A leucine on one of the target's helices lay at the heart of this site, with our starting nanobody gathered around it. The target was deoxyribose-phosphate aldolase from Corynebacterium poyangense.

Target sequence: MSQFPTAFTHPEACREDLKNVLDAHLSELISSPSPQLWVPPDLLPVTAQAQESGLVPGSFAGFPHGHHDTLVKAAEARLAVQHGAGAIAVVLPPDLRQDPNAALSELVMLREAVPQPVRLSLLLTGTGSGSQELLRMSARAGVDSVILQVEHAQPPTLELKVLQETALGLELFAPLSQALEVSSWPNVQRCWWQSD

Starting nanobody: QVQLVEYGGGSVQAGGYLRLSCVASGSSRIILVMGWYRQAPGKERELVASITIRGTTNYADSVKGRFTISRDNAKNTVYLQMNSLKPEDTAVYYCAAILFSPSPEPYWGQGTQVTVSS

Co-folded model of the target and the binder:
Amino acid sequence: MSQFPTAFTHPEACREDLKNVLDAHLSELISSPSPQLWVPPDLLPVTAQAQESGLVPGSFAGFPHGHHDTLVKAAEARLAVQHGAGAIAVVLPPDLRQDPNAALSELVMLREAVPQPVRLSLLLTGTGSGSQELLRMSARAGVDSVILQVEHAQPPTLELKVLQETALGLELFAPLSQALEVSSWPNVQRCWWQSD
Amino acid sequence: QVQLVEYGGGSVQAGGYLRLSCVASGSSRIILVMGWYRQAPGKERELVASITIRGTTNYADSVKGRFTISRDNAKNTVYLQMNSLKPEDTAVYYCAAILFSPSPEPYWGQGTQVTVSS
Repeated sequence: MSQFPTAFTHPEACREDLKNVLDAHLSELISSPSPQLWVPPDLLPVTAQAQESGLVPGSFAGFPHGHHDTLVKAAEARLAVQHGAGAIAVVLPPDLRQDPNAALSELVMLREAVPQPVRLSLLLTGTGSGSQELLRMSARAGVDSVILQVEHAQPPTLELKVLQETALGLELFAPLSQALEVSSWPNVQRCWWQSD
Repeated sequence: QVQLVEYGGGSVQAGGYLRLSCVASGSSRIILVMGWYRQAPGKERELVASITIRGTTNYADSVKGRFTISRDNAKNTVYLQMNSLKPEDTAVYYCAAILFSPSPEPYWGQGTQVTVSS
């Protein structure tokens, strides 16, 4: 286990893993902009005491594969916010990523379930998965950023022009061992580190 | 702010060796990753090697098996042992560091020249 993940995306991540990071690094975390780390919804209660010190975690809806009913994702997101999440990252299944109107419908429902000021991000888990129309529909739905989950040090294929034309930020979940390589990618605003 | 200072550059004949070091000072934040980039004249800067605070390493294909990166966390120092040097390794070598922060921007050293003569 890496001692310092800030994106708890590994399937085996557990309460002890999160407790170890909070016990060792809370002061560094809360001195950074929120969300300071991303945790699965069932681990949010572990952060309750840290939230009293100023931590604002992010959490997921439909992670990792997005094959959930839209209403299930909306309920997951709302419960995460009730447990103190200030940001939600939503995963779309492949069919929705290739159907921007259907994606818009789901993202609008998610935005309604977690209204601003909760941040809403679209989480993309593959290379080349962010078409121009998907990005435009995401911005139209009120999505604040796109998060790319990096599996290997492959540059994003996202349309940079669309990111510049919209308010969408570009952010990463990346393995810490890839940190120096991904730092050379254009337009990346933020990173959170995954266990290797 | 964090300052990175490189040591150990110089000139060597092909087949020789050098050891670079980089000392980080002035950081109040944990340094998660340290590593080395290089830039030859007229070429883009490329990652050579990196090492995480836990000791996980990553190497460019062009140096794998010849270069070894290591780290002393107590001294905030990273080392690059460069063996079997080739003229193609001639470049300015830059130390880089990623701190415990969401920002992807690394801190950079000023660089040290490595010249390998044939």

All structures and binding effects here are model predictions, and experiments might tell a different story. Numbering runs sequentially along each chain, without an antibody scheme.

That leucine was Leu180, met by binder residues including Val33, Tyr37, Leu47 and Ile98. Elsewhere, CDR1 and CDR2 reached the target's Phe4, while CDR3 stretched from its His25 to its Cys191. Each design modified the running best, initially the starting nanobody. Substitutions always belong to the binder, and the residues they touch to the target.

We began with L32I, R54K and P104R. Leu32 had rested against Phe4 and Leu176, Arg54 against the target's first residues, and Pro104 against Val188, Gln189 and Cys191. Predicted binding was worse than the running best's. Ile32 added Trp193, Lys54 hardly reached the target, and Arg104 hydrogen-bonded to the backbone at Ser183, Trp185 and Val188. Burying a charge may have cost more than those bonds repaid, though no substitution was isolated.

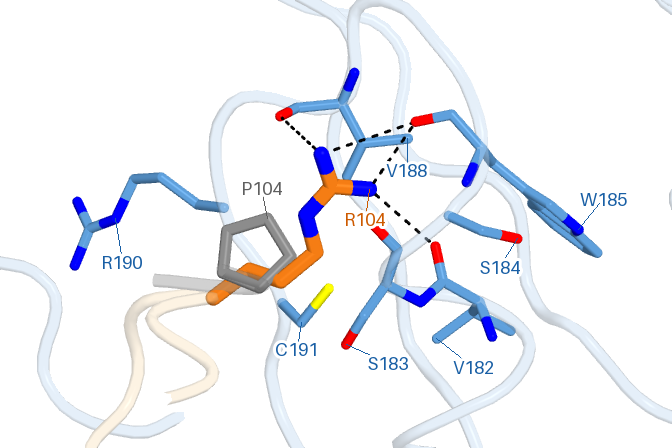
P104R near the target's Ser183, Trp185 and Val188, with the old side chain gray, the new one orange and target residues blue. Throughout, dashed lines are the polar contacts of just the one model drawn; the text goes by what most predictions agree on, which may be fewer bonds.

Next came I30V, R54L and F100D. Ile30 had touched Phe4, Arg54 the target's N-terminus, and Phe100 a patch of Phe4, Thr6, His25, Glu28 and Leu29. Computationally, this design bound very unfavorably, and no reliable pose emerged. I suspect Asp100 most, since it replaced a hydrophobic ring with a negative charge near the target's Glu28.

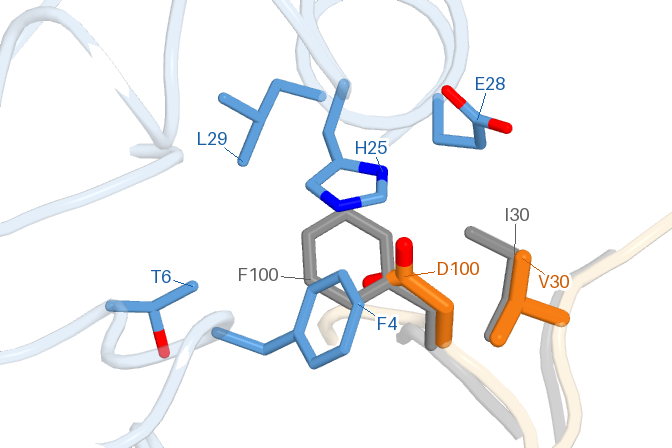
F100D and I30V, laid onto the earlier pose, near the target's Phe4, His25 and Glu28.

I53L and S101V altered one residue that leaned on Phe4 and another with no steady partner. Incorporating them reduced predicted affinity. The complex could not be placed with confidence, so contacts offered no explanation.

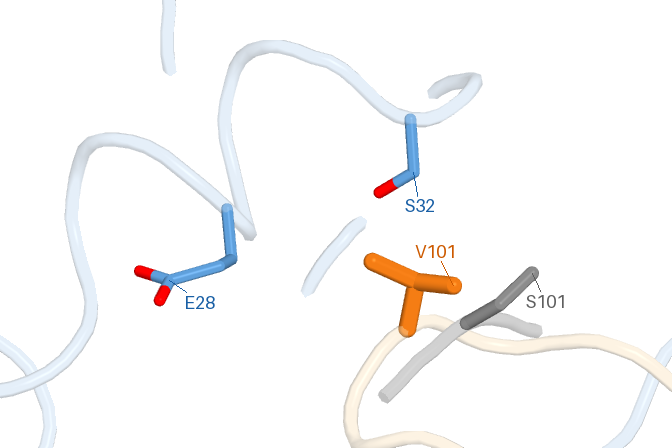
S101V near the target's Glu28 and Ser32.

I98T changed a CDR3 residue lying against Ala179 and Leu180. The predicted outcome was a large loss, without a dependable pose. Threonine keeps isoleucine's branching but is smaller and polar, so it probably covered this hydrophobic spot poorly.

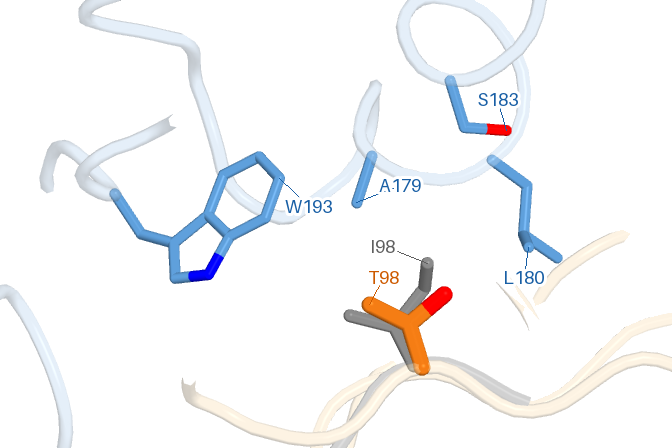
I98T, laid onto the earlier pose, near the target's Ala179 and Leu180.

L32Y and S101H replaced the leucine against Phe4 and Leu176 and the unengaged serine. Together they seemed to diminish modelled affinity sharply. No convincing complex formed, and either new ring might have caused crowding.

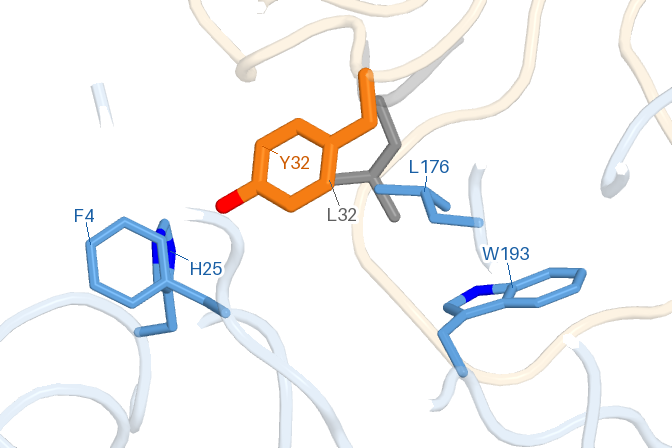
L32Y near the target's Phe4, Leu176 and Trp193.

Then came S28T, I30S and P102G. Ser28 had no steady contact, Ile30 touched Phe4, and Pro102 sat against Ser32 and Arg190. With these included, the binder was predicted to underperform the running best. Thr28 stayed free, Ser30 grazed Glu28, and Gly102 made a backbone hydrogen bond with Cys191. Losing proline's packing and stiffness may have outweighed that bond.

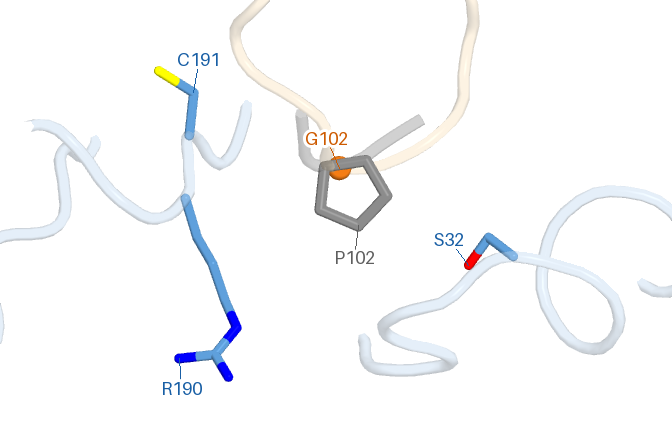
P102G near the target's Ser32, Arg190 and Cys191.

I30Q, R54G and F100L revisited the residues on Phe4, the N-terminus and the His25 patch, respectively. Predicted binding was on par with the running best, which stayed in place. Gln30 lay against His25, and Gly54 only brushed Ser2. Leu100 gave up Phe4 and Thr6 but held His25, Glu28 and Leu29, adding a backbone hydrogen bond to Glu28. Another hydrophobic side chain could apparently serve here, at least in this combination.

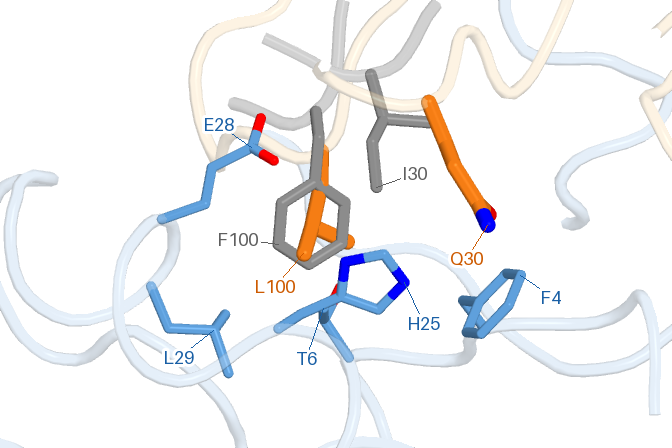
F100L and I30Q near the target's His25, Glu28 and Leu29.

S50I and R54K changed CDR2 where it met Leu180 and the N-terminus. Computationally, this binder compared very poorly with the running best and had no trustworthy pose. Lysine preserved the charge, so I lean toward blaming isoleucine's bulk beside the target's Leu180.

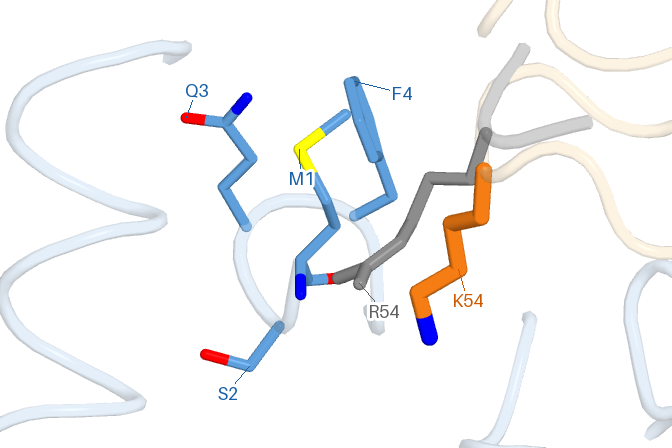
R54K near the target's Met1, Ser2, Gln3 and Phe4.

L32Y was then tried alone, at the position touching Phe4 and Leu176. It cut predicted affinity severely, again leaving no credible pose. This substitution could therefore account for the earlier loss without help from S101H. Tyrosine was probably too long or too polar for the space.

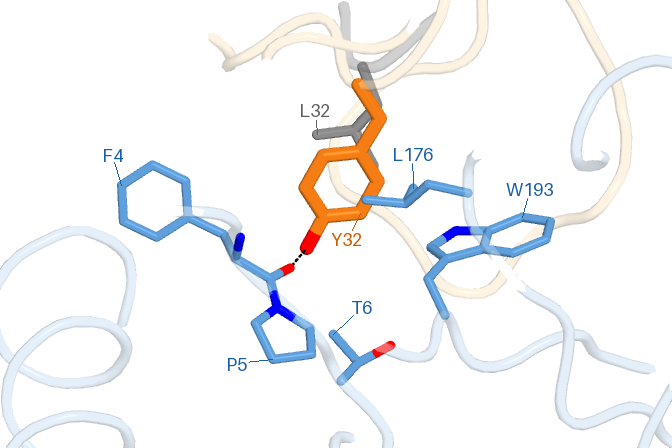
L32Y near the target's Phe4, Leu176 and Trp193.

R54G and P104I replaced the arginine on the N-terminus and the proline on Val188, Gln189 and Cys191. The predicted outcome was a gain, and both were carried forward. Gly54 made only a glancing contact with Ser2, while Ile104 settled against Ser183, Val188 and Cys191. A branched hydrocarbon plausibly suited that largely nonpolar surface, although the pair shared the credit.

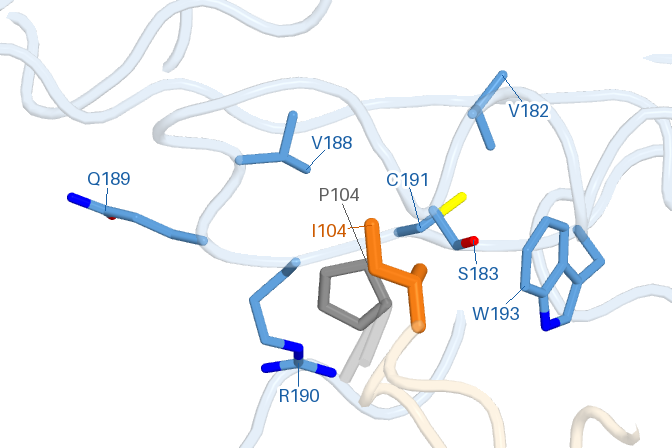
P104I near the target's Ser183, Val188 and Cys191.

On this new background came I53Y, S101F and P102F. Ile53 now skimmed Ser2 and Phe4, Ser101 skimmed Trp193, and Pro102 met Ser32 and Arg190 while hydrogen-bonding to Cys191 through the backbone. The trio seemed to weaken modelled affinity greatly. Tyr53 found no steady partner, Phe101 reached Thr6, His25 and Trp193, and Phe102 spread onto Leu29, Gln36 and Trp192. However, the Cys191 bond vanished and the binder's Phe100 lost His25, suggesting that the rings had displaced the loop.

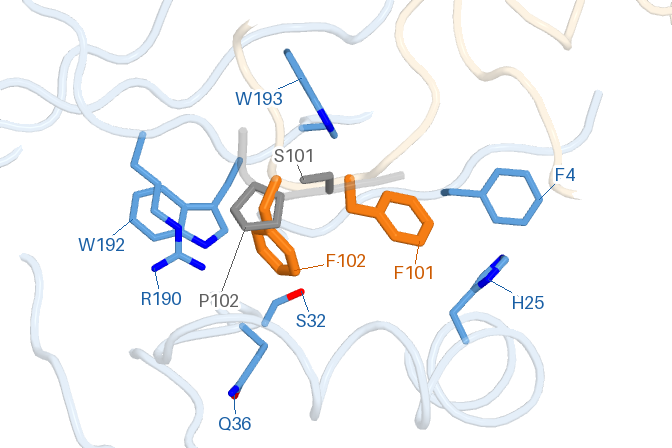
P102F and S101F near the target's His25, Arg190, Trp192 and Trp193.

V33N changed a CDR1 residue nestled against Leu176 and Leu180. With it, the binder was expected to fall far short of the running best. Asn33 hydrogen-bonded to Leu176's backbone and touched Ala179 and Leu180. That bond probably could not repay stripping water from an amide among hydrophobic residues.

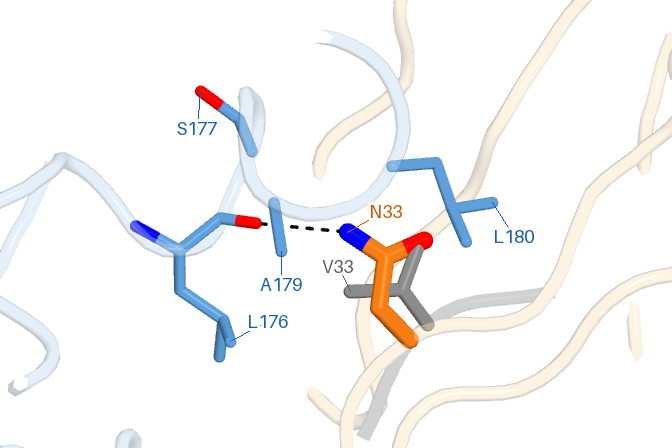
V33N near the target's Leu176, Ala179 and Leu180.

I104K altered the isoleucine on Ser183, Val188 and Cys191. Predicted binding was worse than the running best's. Lys104 retained Val188 and Cys191 and hydrogen-bonded to Ser183's backbone. As with arginine earlier, this surface appeared to prefer hydrocarbon to a charged group, even one that found a partner.

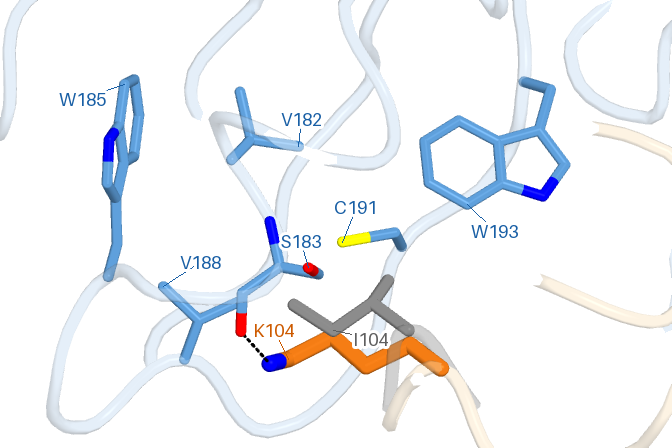
I104K near the target's Ser183, Val188 and Cys191.

G35A and S50I enlarged two residues that lightly touched Leu180, with Ser50 also near Ser177. Computationally, the design bound much less favorably. Ala35 still only grazed Leu180 and Ile50 pressed against it, but the binder's Tyr37 lost its hydrogen bond to that residue's backbone, and its Leu47 lost contact with it too. The added bulk seemingly pushed the leucine off its seat.

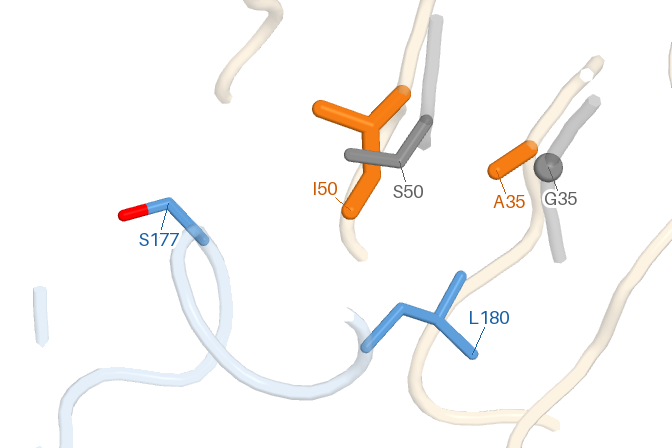
S50I and G35A near the target's Ser177 and Leu180.

S50R, by itself, replaced that same serine near Ser177 and Leu180. It lowered predicted affinity drastically, and no reliable pose was found. Since both designs carrying isoleucine here had also fared badly, size looked like the common problem.

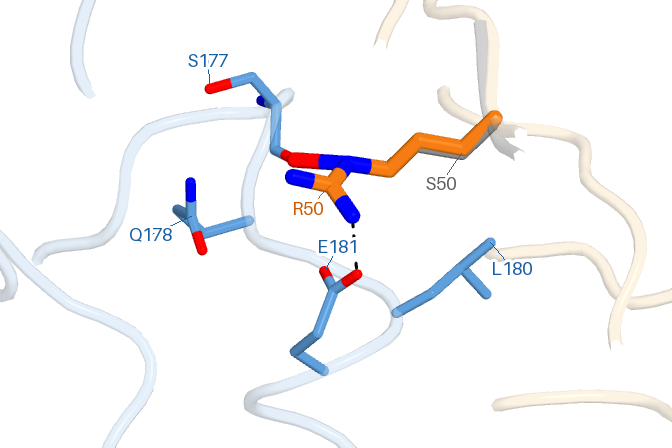
S50R near the target's Ser177, Leu180 and Glu181.

G35A, I53Q and I104V changed light contacts with Leu180 and with Ser2 and Phe4, along with the firmer one on Ser183, Val188 and Cys191. The predicted result was a heavy loss, with no dependable complex. Crowding by alanine and thinner packing by valine were both plausible, but the substitutions could not be separated.

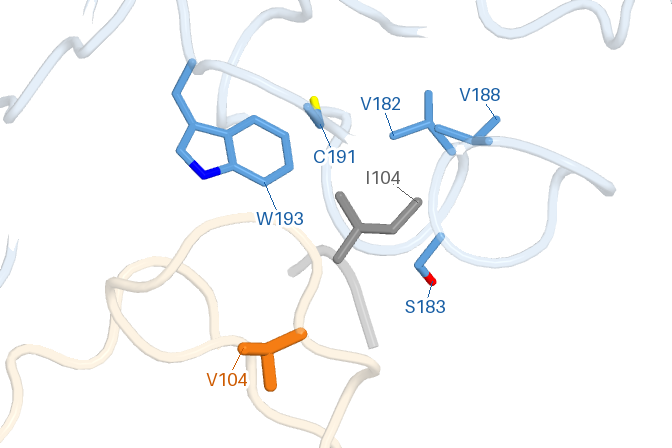
I104V, laid onto the earlier pose, near the target's Ser183, Val188 and Cys191.

I30S was tried alone, on an isoleucine that now rested against His25. It seemed to enhance modelled affinity and joined the running best. Ser30 made a backbone hydrogen bond with Glu28, and a small polar residue may have fitted this polar edge better. Its earlier appearance in a losing design now cast more suspicion on its companions, although the background differed.

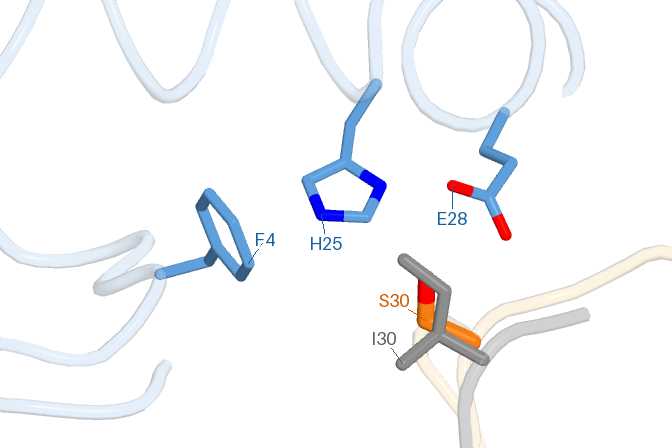
I30S near the target's Phe4, His25 and Glu28.

S28T, N58T and S101G followed. Ser28 had brushed Glu28, Asn58 had brushed Ser177 and Glu181, and Ser101 had no steady partner. With these included, the binder was predicted to outbind the running best, and all were kept. Thr28 had no lasting contact, Thr58 lay against Ser177, and Gly101 grazed Glu28. The binder's Arg29 traded a hydrogen bond to Ser31 for a salt bridge with Glu28, while its Ser30 switched to hydrogen-bonding His25 and touching Phe4. The loops may have settled more comfortably, but no single substitution earned the credit.

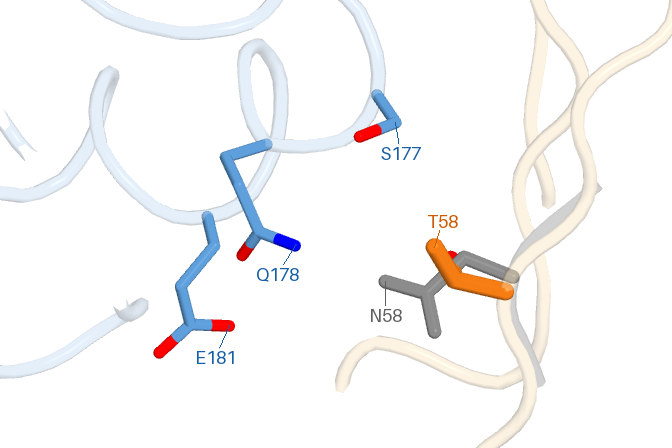
N58T near the target's Ser177, Gln178 and Glu181.

That was the best design overall, carrying S28T, I30S, R54G, N58T, S101G and P104I. It had a confidently modelled interface and was predicted to bind far better than the start.

Final nanobody: QVQLVEYGGGSVQAGGYLRLSCVASGSTRSILVMGWYRQAPGKERELVASITIGGTTTYADSVKGRFTISRDNAKNTVYLQMNSLKPEDTAVYYCAAILFGPSIEPYWGQGTQVTVSS

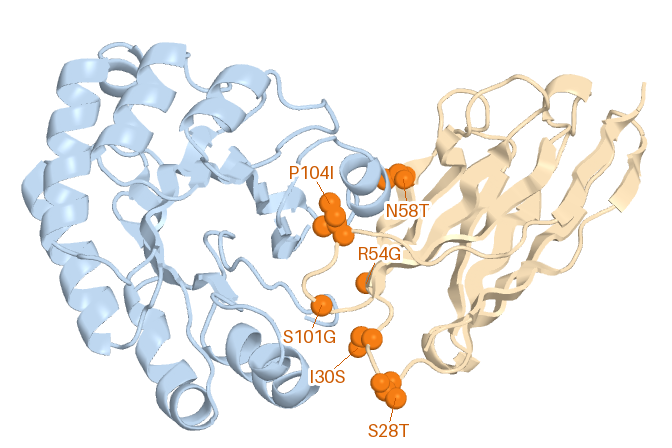
The final complex, with the target pale blue, the binder pale orange and side chains differing from the start as orange spheres.

So what does this target want? The predictions favored a snug hydrophobic seat for its Leu176, Ala179 and Leu180, built from the binder's Leu32, Val33 and Ile98, with Tyr37 hydrogen-bonding to Leu180's backbone. Binder position 50 did best staying small, and position 35 staying glycine, though that was never tested alone.

In CDR3, they favored phenylalanine, or perhaps leucine, at 100 against the target's His25 and Leu29, proline at 102, and isoleucine at 104 against its Val188 and Cys191. At the rim, serine suited binder position 30, Arg29 paired with the target's Glu28, and Arg54 appeared dispensable.

They argued against polar replacements at 33 and 98, tyrosine at 32, bulk at 50, charge at 104 and, less certainly, aspartate at 100 and large side chains at 101. Within the hydrophobic patches, a new hydrogen bond was a poor predicted trade for a good nonpolar fit.